Side chains at a nanobody interface with a CYTH domain-containing protein

Our target is a CYTH domain-containing protein from Nitrospirota, possibly just one domain of it. Its site brings together a strand, a helix and nearby loops.

Target sequence: MSAAPLIFRKNTLIEKHQIEGNDPPGRSFSRAVLITRTATGYTAKAQYESVVVETPSLPTIAEALRHLAGQLQKIGFRRLRTRLNFRGKKYYAEKEPWVDYPDPA

Starting nanobody: EVQLLESGGGLVQPGGSLRLSCAASGFIIKKYAMSWVRQAPGKGPEWVSGIMQDPSQTYYADSVQGRFTISRDNSKNTLYLQMNSLRAEDTAVYYCARNRLVINTNDRIILIEESRGQGTLVTVSS

Here is the predicted structure of the unmutated complex.
């Protein structure tokens, strides 16, 4: 913390996405990804059973989602894809395309 | 009710081997990151080893790297620690722990202990 605190707007949840795929044991899963606007960009956060992941703040939502998928892939999640569900109060699911995150080599 | 029951401890000579077991009940072991923690007499607890939900991802403290092997048998809902080349400094009560797995904003994987068993005593002495 600096010697003189800066006044920032609070981090704001702006979107919810759906993430789907297979967990490390191989079971299908589907969970929410929360996208939060920060002072320096966007974070993505997801929780699935005993696993919690949160990204650094990144310049774009797409980069935050890709980073989140990479964090999950690092611990054995596979066949990941995301889709926008909510932006603000508006519901988008079913009409939005899935974004796929190819399994690592 | 979550229960973890360690066994397999005992007295062994330096250079010897032991295999510790941890029988889990009340949850399905493969869904969790699991770990071994030890506490030597008069000292604070020391993390020893961890295994992720992906069992190919295993981690070890520097003090045991190359000598200890963590594993699990999901069909028996049991975690193991194979301890080889034992040394006097390995003397401790060994605990099995169930963990929550966190990847934080610095991309570090952190295992946070949620529960542990009663422990099993390992004594390495001439």
């Amino acid at each position: 913390m600096s010697a003189a605190p800066l006044i920032f707007r609070k981090n704001t949840l702006i979107e919810k996405h759906q993430i789907e795929g297979n967990d490390p044991p191989g079971r299908s899963f589907s969970r929410a990804v929360l996208i939060t606007r920060t002072a320096t960009g966007y974070t993505a956060k997801a929780q699935y059973e005993s696993v919690v992941v949160e990204t650094p703040s990144l310049p774009t939502i797409a980069e935050a989602l890709r980073h989140l998928a990479g964090q999950l892939q690092k611990i054995g999640f596979r066949r990941l894809r995301t889709r926008l569900n909510f932006r603000g109060k508006k519901y988008y699911a079913e009409k939005e395309p899935w974004v796929d995150y190819p399994d690592p080599a | 009710e979550v229960q973890l029951l360690e066994s397999g401890g005992g007295l062994v000579q330096p250079g010897g081997s032991l295999r510790l077991s941890c029988a889990a009940s009340g949850f399905i072991i493969k869904k969790y990151a699991m770990s071994w923690v030890r506490q030597a007499p008069g000292k604070g607890p020391e993390w020893v080893s961890g295994i992720m939900q992906d069992p190919s991802q295993t981690y070890y403290a520097d003090s045991v790297q190359g000598r200890f092997t963590i594993s699990r048998d999901n069909s028996k809902n049991t975690l193991y620690l194979q301890m080889n080349s034992l040394r006097a400094e390995d003397t401790a009560v060994y605990y099995c722990a169930r963990n929550r797995l966190v990847i934080n904003t610095n991309d570090r994987i952190i295992l946070i202990e949620e529960s542990r068993g009663q422990g099993t005593l390992v004594t390495v002495s001439s």

The binder's CDR3 loop pairs backbone to backbone with the target strand around V52 and reaches the helix bearing H67, Q71, K74 and I75. CDR1 lies by target P25, R27 and S50, and CDR2 by target P24 and I75. Every structure and outcome here is computed, with no binding measurements behind it.

We compare each design with the incumbent, the best so far, on which it is built. Mutations always refer to the binder.

1. We begin with Q57→L in CDR2, which ranks higher. Glutamine hydrogen-bonds to the backbone of target K74 and rests against I75. Leucine gives up the bond but keeps I75, which binder M52 now also touches. Nonpolar cover for that isoleucine seems worth more than the bond, and L57 carries forward.

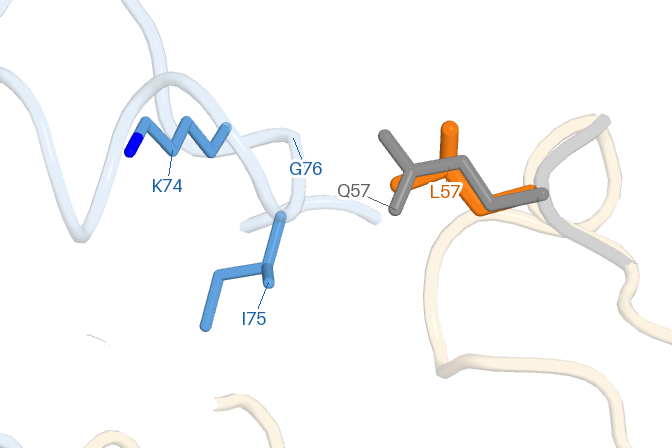
Q57→L beside target K74, I75 and G76, with the old side chain gray, the new one orange and target residues blue. These views use one predicted model apiece and draw its polar contacts as dashes; the text goes by what most predictions agree on, which may be fewer bonds.

2. D107→G, in CDR3, is strongly disfavored by the calculation. The aspartate hydrogen-bonds to target H67 and Q71 and lies against the histidine. Glycine has no side chain to do this, which may be why no reliable complex emerges.

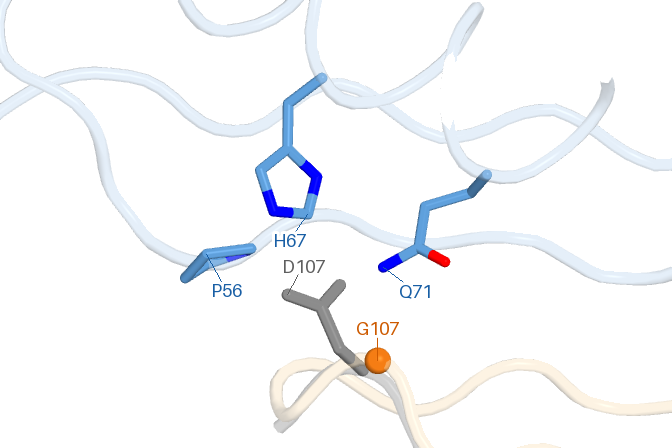
D107→G beside target P56, H67 and Q71.

3. With R100→K in CDR3, the ranking is about unchanged. Arginine only grazes target S50, while lysine keeps the positive charge and leans on target V52. Elsewhere, binder K30 loses its packing against target R27. These shifts apparently add up to little, and R100 stays.

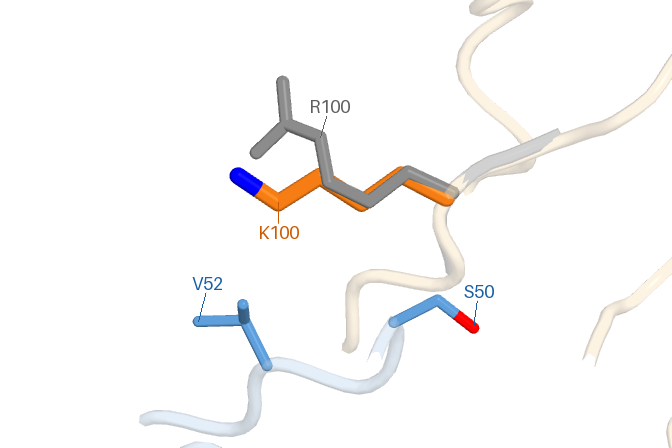
R100→K beside target S50 and V52.

4. Now we combine K30→G in CDR1 with N99→P and R100→G in CDR3, and the design ranks far lower. Binder K30 touches target P25 and the like-charged R27, while N99 and R100 only brush target S50. The variant cannot be placed reliably. Glycine loosens a backbone and proline restricts it, so loop shape may suffer, but we cannot single out a mutation.

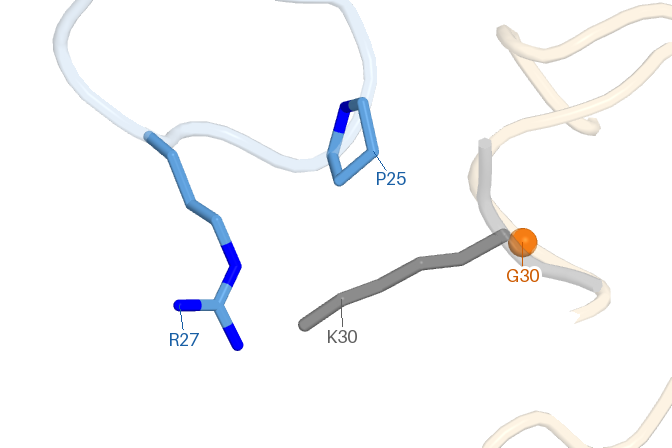
K30→G near target P25 and R27, with the variant overlaid on the earlier design's pose.

5. K31→F in CDR1 is strongly favored. In the incumbent, this lysine lies against target E49 and makes a backbone hydrogen bond to S50. Phenylalanine instead settles against target P25 and R27, whose ring and flat guanidinium group are good partners for an aromatic side chain. Binder K30 also loses its close approach to R27, perhaps easing repulsion, while binder Q53 loses a hydrogen bond to target S50. F31 joins the incumbent.

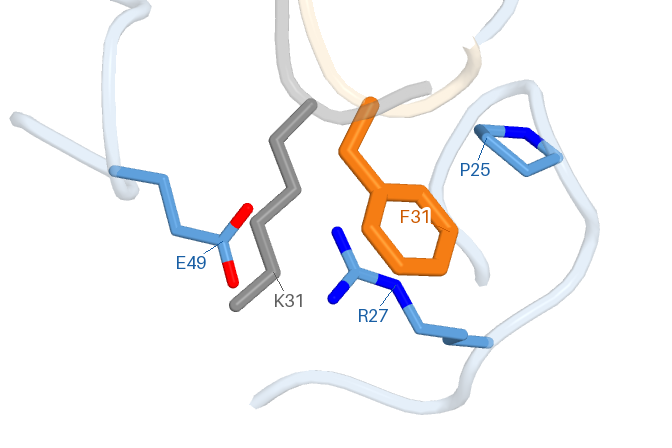
K31→F beside target P25, R27 and E49.

6. Y32→P in CDR1, together with I103→V and T105→H in CDR3, ranks lower. Proline scarcely reaches target S50, where tyrosine packs. Valine preserves the backbone bonds to target V52 and E54 and the contacts with V53, Q71 and I75. Histidine trades threonine's packing on target E54 and T55 for a backbone bond to E54. Thinner packing could explain the drop, though the effects are entangled.

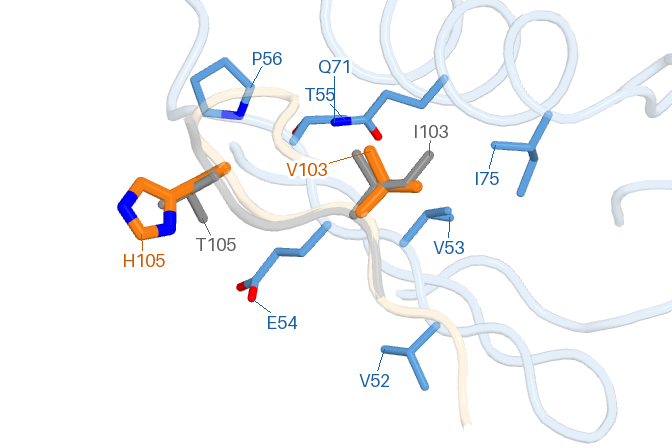
I103→V and T105→H beside target V52 through P56, Q71 and I75.

7. The calculation disfavors D54→I in CDR2. Aspartate sits at the fringe of target P24, I75 and G76, and isoleucine makes fuller contact with G76. The contacts alone do not explain the drop.

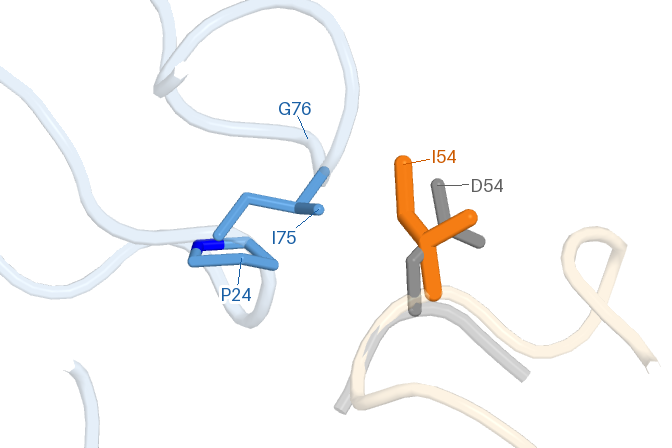
D54→I beside target P24, I75 and G76.

8. L101→F in CDR3 ranks far lower. Leucine pairs its backbone with target S50 and V52 and fits its side chain against V51 and I75, bridging strand and helix. With phenylalanine, the model finds no convincing arrangement. The ring is also hydrophobic, so size or shape is the likely problem.

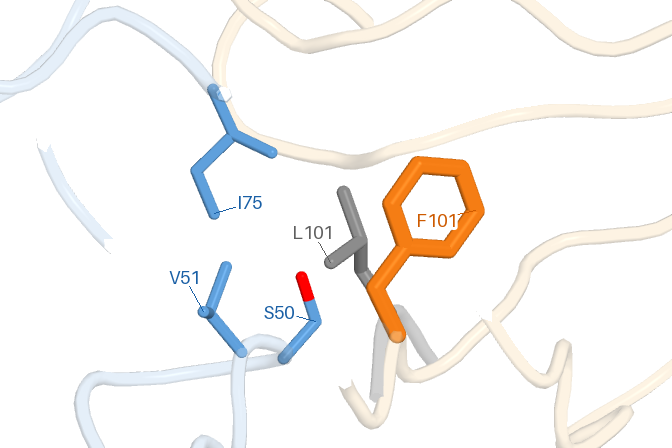
L101→F beside target S50, V51 and I75.

9. Next come F31→I and Y32→I in CDR1 with D107→T in CDR3, a strongly disfavored combination. It replaces the rings lying on target P25, R27 and S50, along with the carboxylate bonded to target H67 and Q71. No dependable pose results, and any of these losses could contribute.

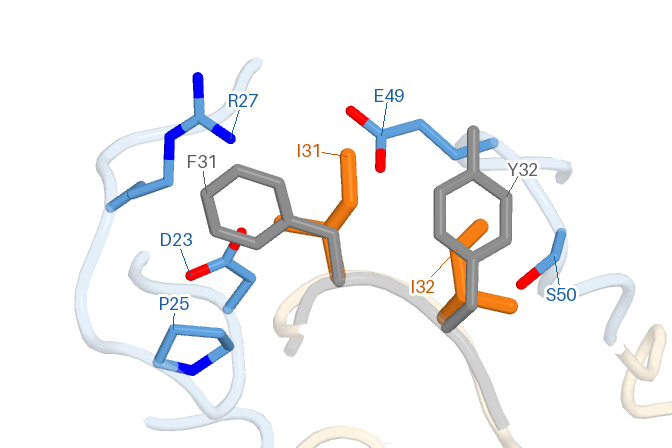
F31→I and Y32→I beside target D23, P25, R27, E49 and S50.

10. F31→Y leaves the ranking about level. Tyrosine meets target P25 and R27 just as phenylalanine does, suggesting that the ring does the work and the hydroxyl adds little. We keep F31.

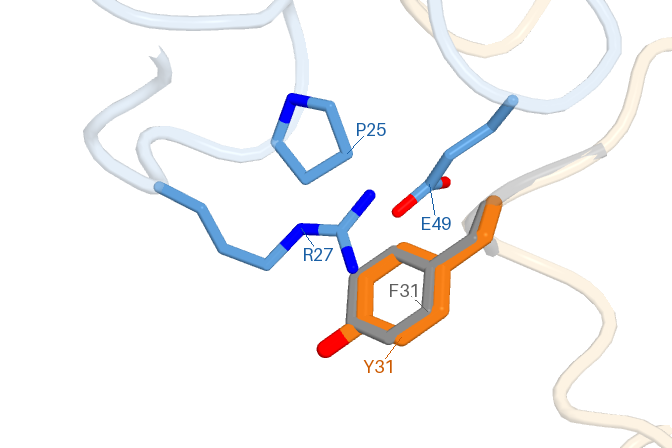
F31→Y beside target P25, R27 and E49.

11. With D54→Y in CDR2, the design ranks far lower. Aspartate makes only glancing contacts, whereas tyrosine presses on target P24 and P25 and hydrogen-bonds to R27. Binder F31 and Q53 gain bonds to target S50, and binder R100 reaches target V52. But look at what goes: binder Q53, L57 and L101 lose their packing on target P24, I75 and V51, respectively. The bulky ring may win its contacts by displacing more valuable ones.

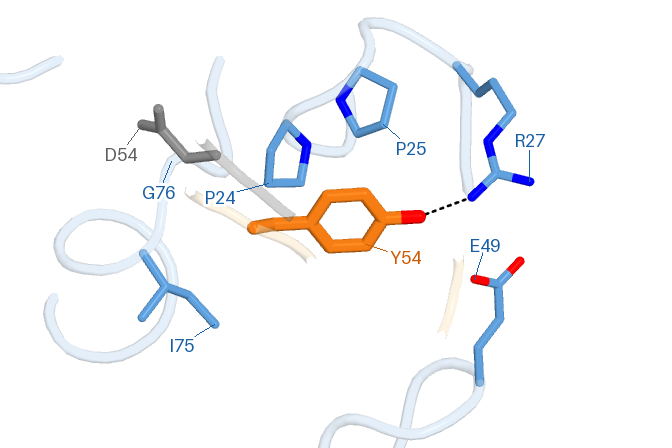
D54→Y beside target P24, P25, R27, E49, I75 and G76.

12. D107→G, now in the incumbent carrying F31, is strongly disfavored. This time we have a pose to inspect: glycine merely skims target Q71 and K74, and the hydrogen bonds to H67 and Q71 are gone. That supports reading the aspartate as an anchor on the helix.

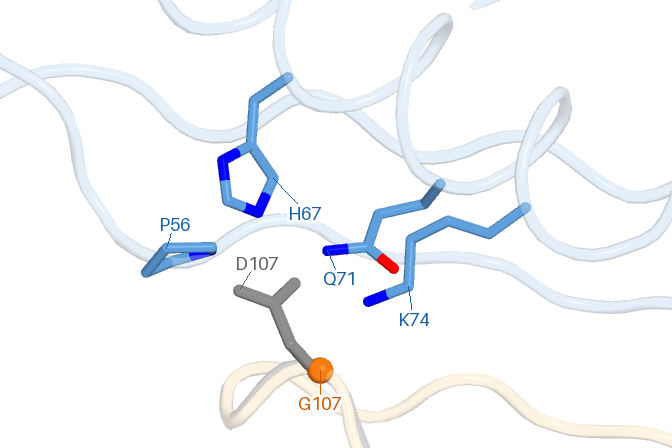
D107→G beside target P56, H67, Q71 and K74.

13. A design with F31→N in CDR1 and I109→V and E113→A in CDR3 ranks far lower. Binder F31 covers target P25 and R27, I109 only brushes target K74 and I75, and E113 has no consistent partner. The variant has no trustworthy placement. Losing the ring is a plausible cause, although the other mutations might disturb CDR3 itself.

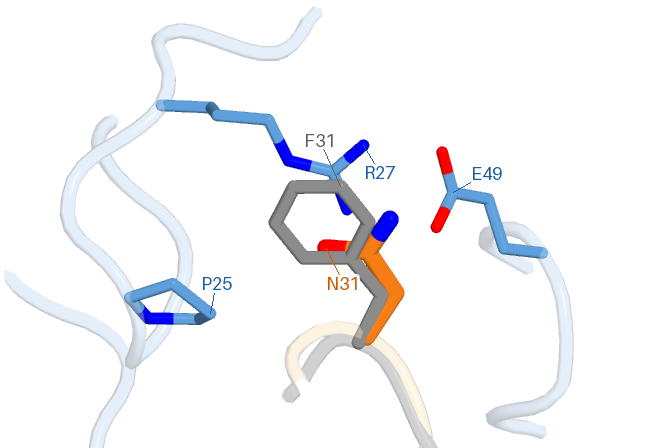
F31→N near target P25, R27 and E49, with the variant overlaid on the earlier design's pose.

14. M52→L in CDR2, with R100→I and T105→H in CDR3, is favored. Methionine has no steady contact in this incumbent, whereas leucine rests on target I75. Isoleucine replaces arginine's packing on target S50 with light touches on S50 and V52. Histidine only skims target E54, T55 and P56, where threonine lies against E54 and T55. Added cover for I75 is a tempting explanation, but no design isolates it. All three mutations carry forward.

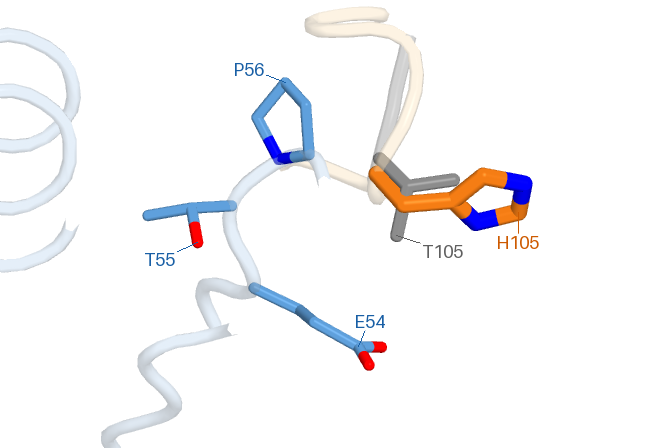
T105→H beside target E54, T55 and P56.

15. H105→V makes little difference to the ranking. Valine is branched like the earlier threonine and restores packing against target E54 and T55, which histidine hardly engages. Closer contact here apparently earns little, so H105 stays.

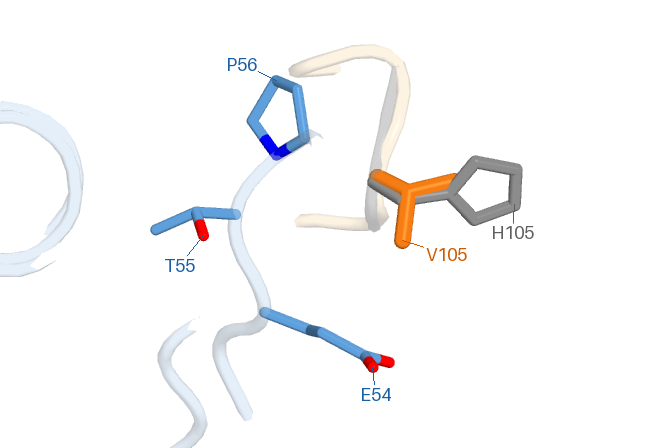
H105→V beside target E54, T55 and P56.

16. The calculation strongly disfavors D54→N in CDR2 combined with L101→D and N104→R in CDR3. Binder D54 is peripheral, and N104 only grazes target E54 and Q71, but L101 nestles against target V51 and I75. Burying a charge there should be costly. That may explain the lack of a reliable complex, though the other mutations could share responsibility.

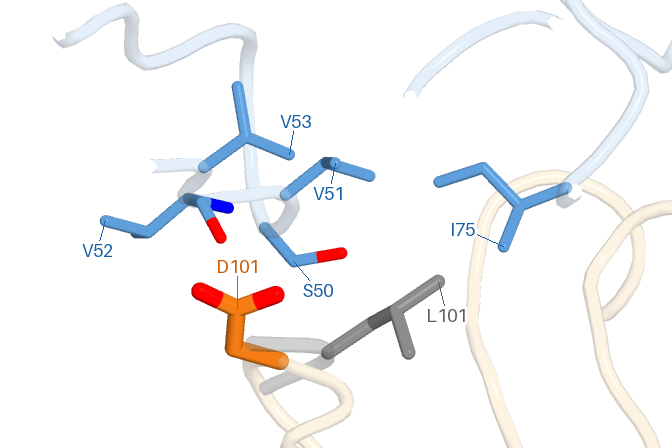
L101→D near target S50 through V53 and I75, with the variant overlaid on the earlier design's pose.

17. I28→R, L57→I and D107→G, one in each CDR, together rank lower. Neither residue at binder position 28 engages the target steadily, and isoleucine at 57 keeps leucine's contact with target I75. Glycine gives up the bonds to target H67 and Q71 and the packing on P56 and H67, leaving faint contact with Q71 and K74. Given its effect alone, D107→G is the likeliest cause.

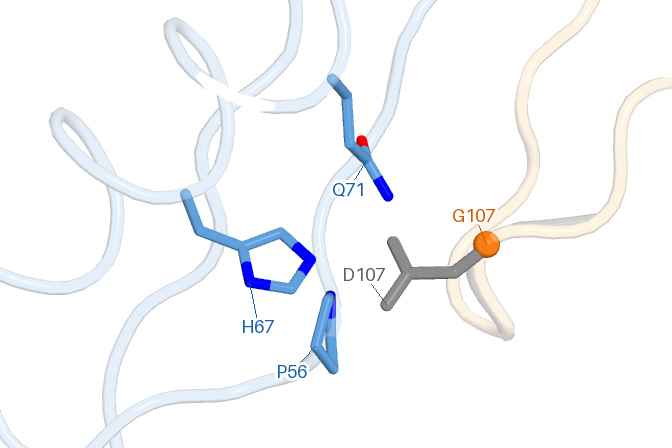
D107→G beside target P56, H67 and Q71.

18. H105→S ranks about even with the incumbent. Serine, like the much larger histidine, only skirts target E54, T55 and P56, which suggests a tolerant position at the rim. H105 remains.

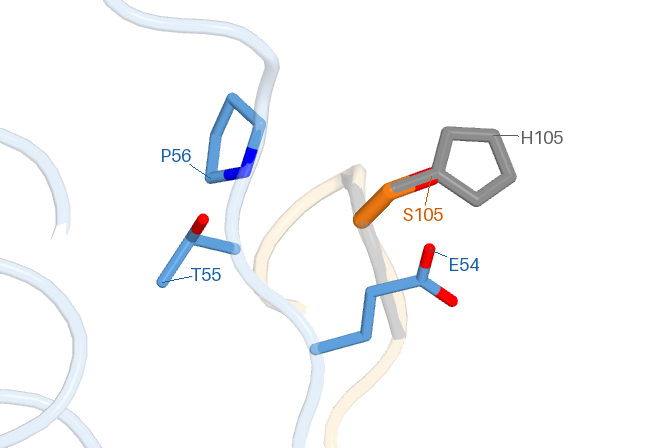
H105→S beside target E54, T55 and P56.

Our overall best is design 14, carrying K31→F, M52→L, Q57→L, R100→I and T105→H. It ranks far higher than the start, and its interface is predicted with confidence.

Final sequence: EVQLLESGGGLVQPGGSLRLSCAASGFIIKFYAMSWVRQAPGKGPEWVSGILQDPSLTYYADSVQGRFTISRDNSKNTLYLQMNSLRAEDTAVYYCARNILVINHNDRIILIEESRGQGTLVTVSS

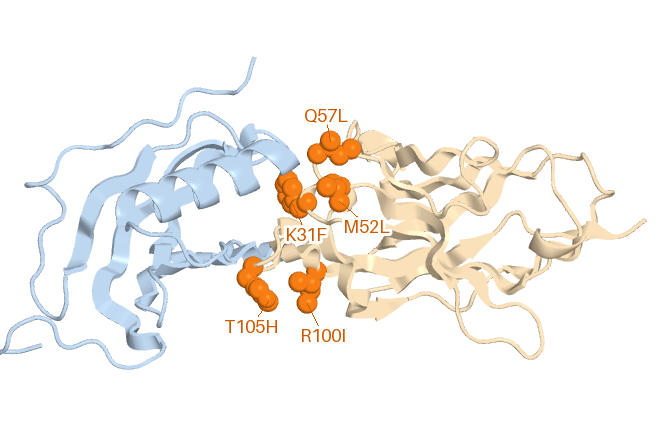
The whole final complex, with the target pale blue, the binder pale orange and side chains that differ from the start as orange spheres.

So what does this target want? The predictions favor a CDR3 that pairs with the target strand through binder L101 and I103, whose aliphatic side chains reach across to the helix, while binder D107 hydrogen-bonds to target H67 and Q71. In CDR1 they favor phenylalanine or tyrosine at 31, against target P25 and R27, and the best design retains Y32 on target S50. In CDR2 they favor leucine at 57 on target I75, accompanied in the best design by L52, with Q53 against target P24.

Binder position 105 accepts histidine, valine or serine, and 100 also seems to allow some choice. The predictions argue against an aromatic ring at binder 101, and probably a charge there, against removing the side chain at 107, and against bulky replacements for binder D54. Combinations that put proline or glycine into the loops also fare poorly. Judge any new contact by what it displaces as well as by what it adds.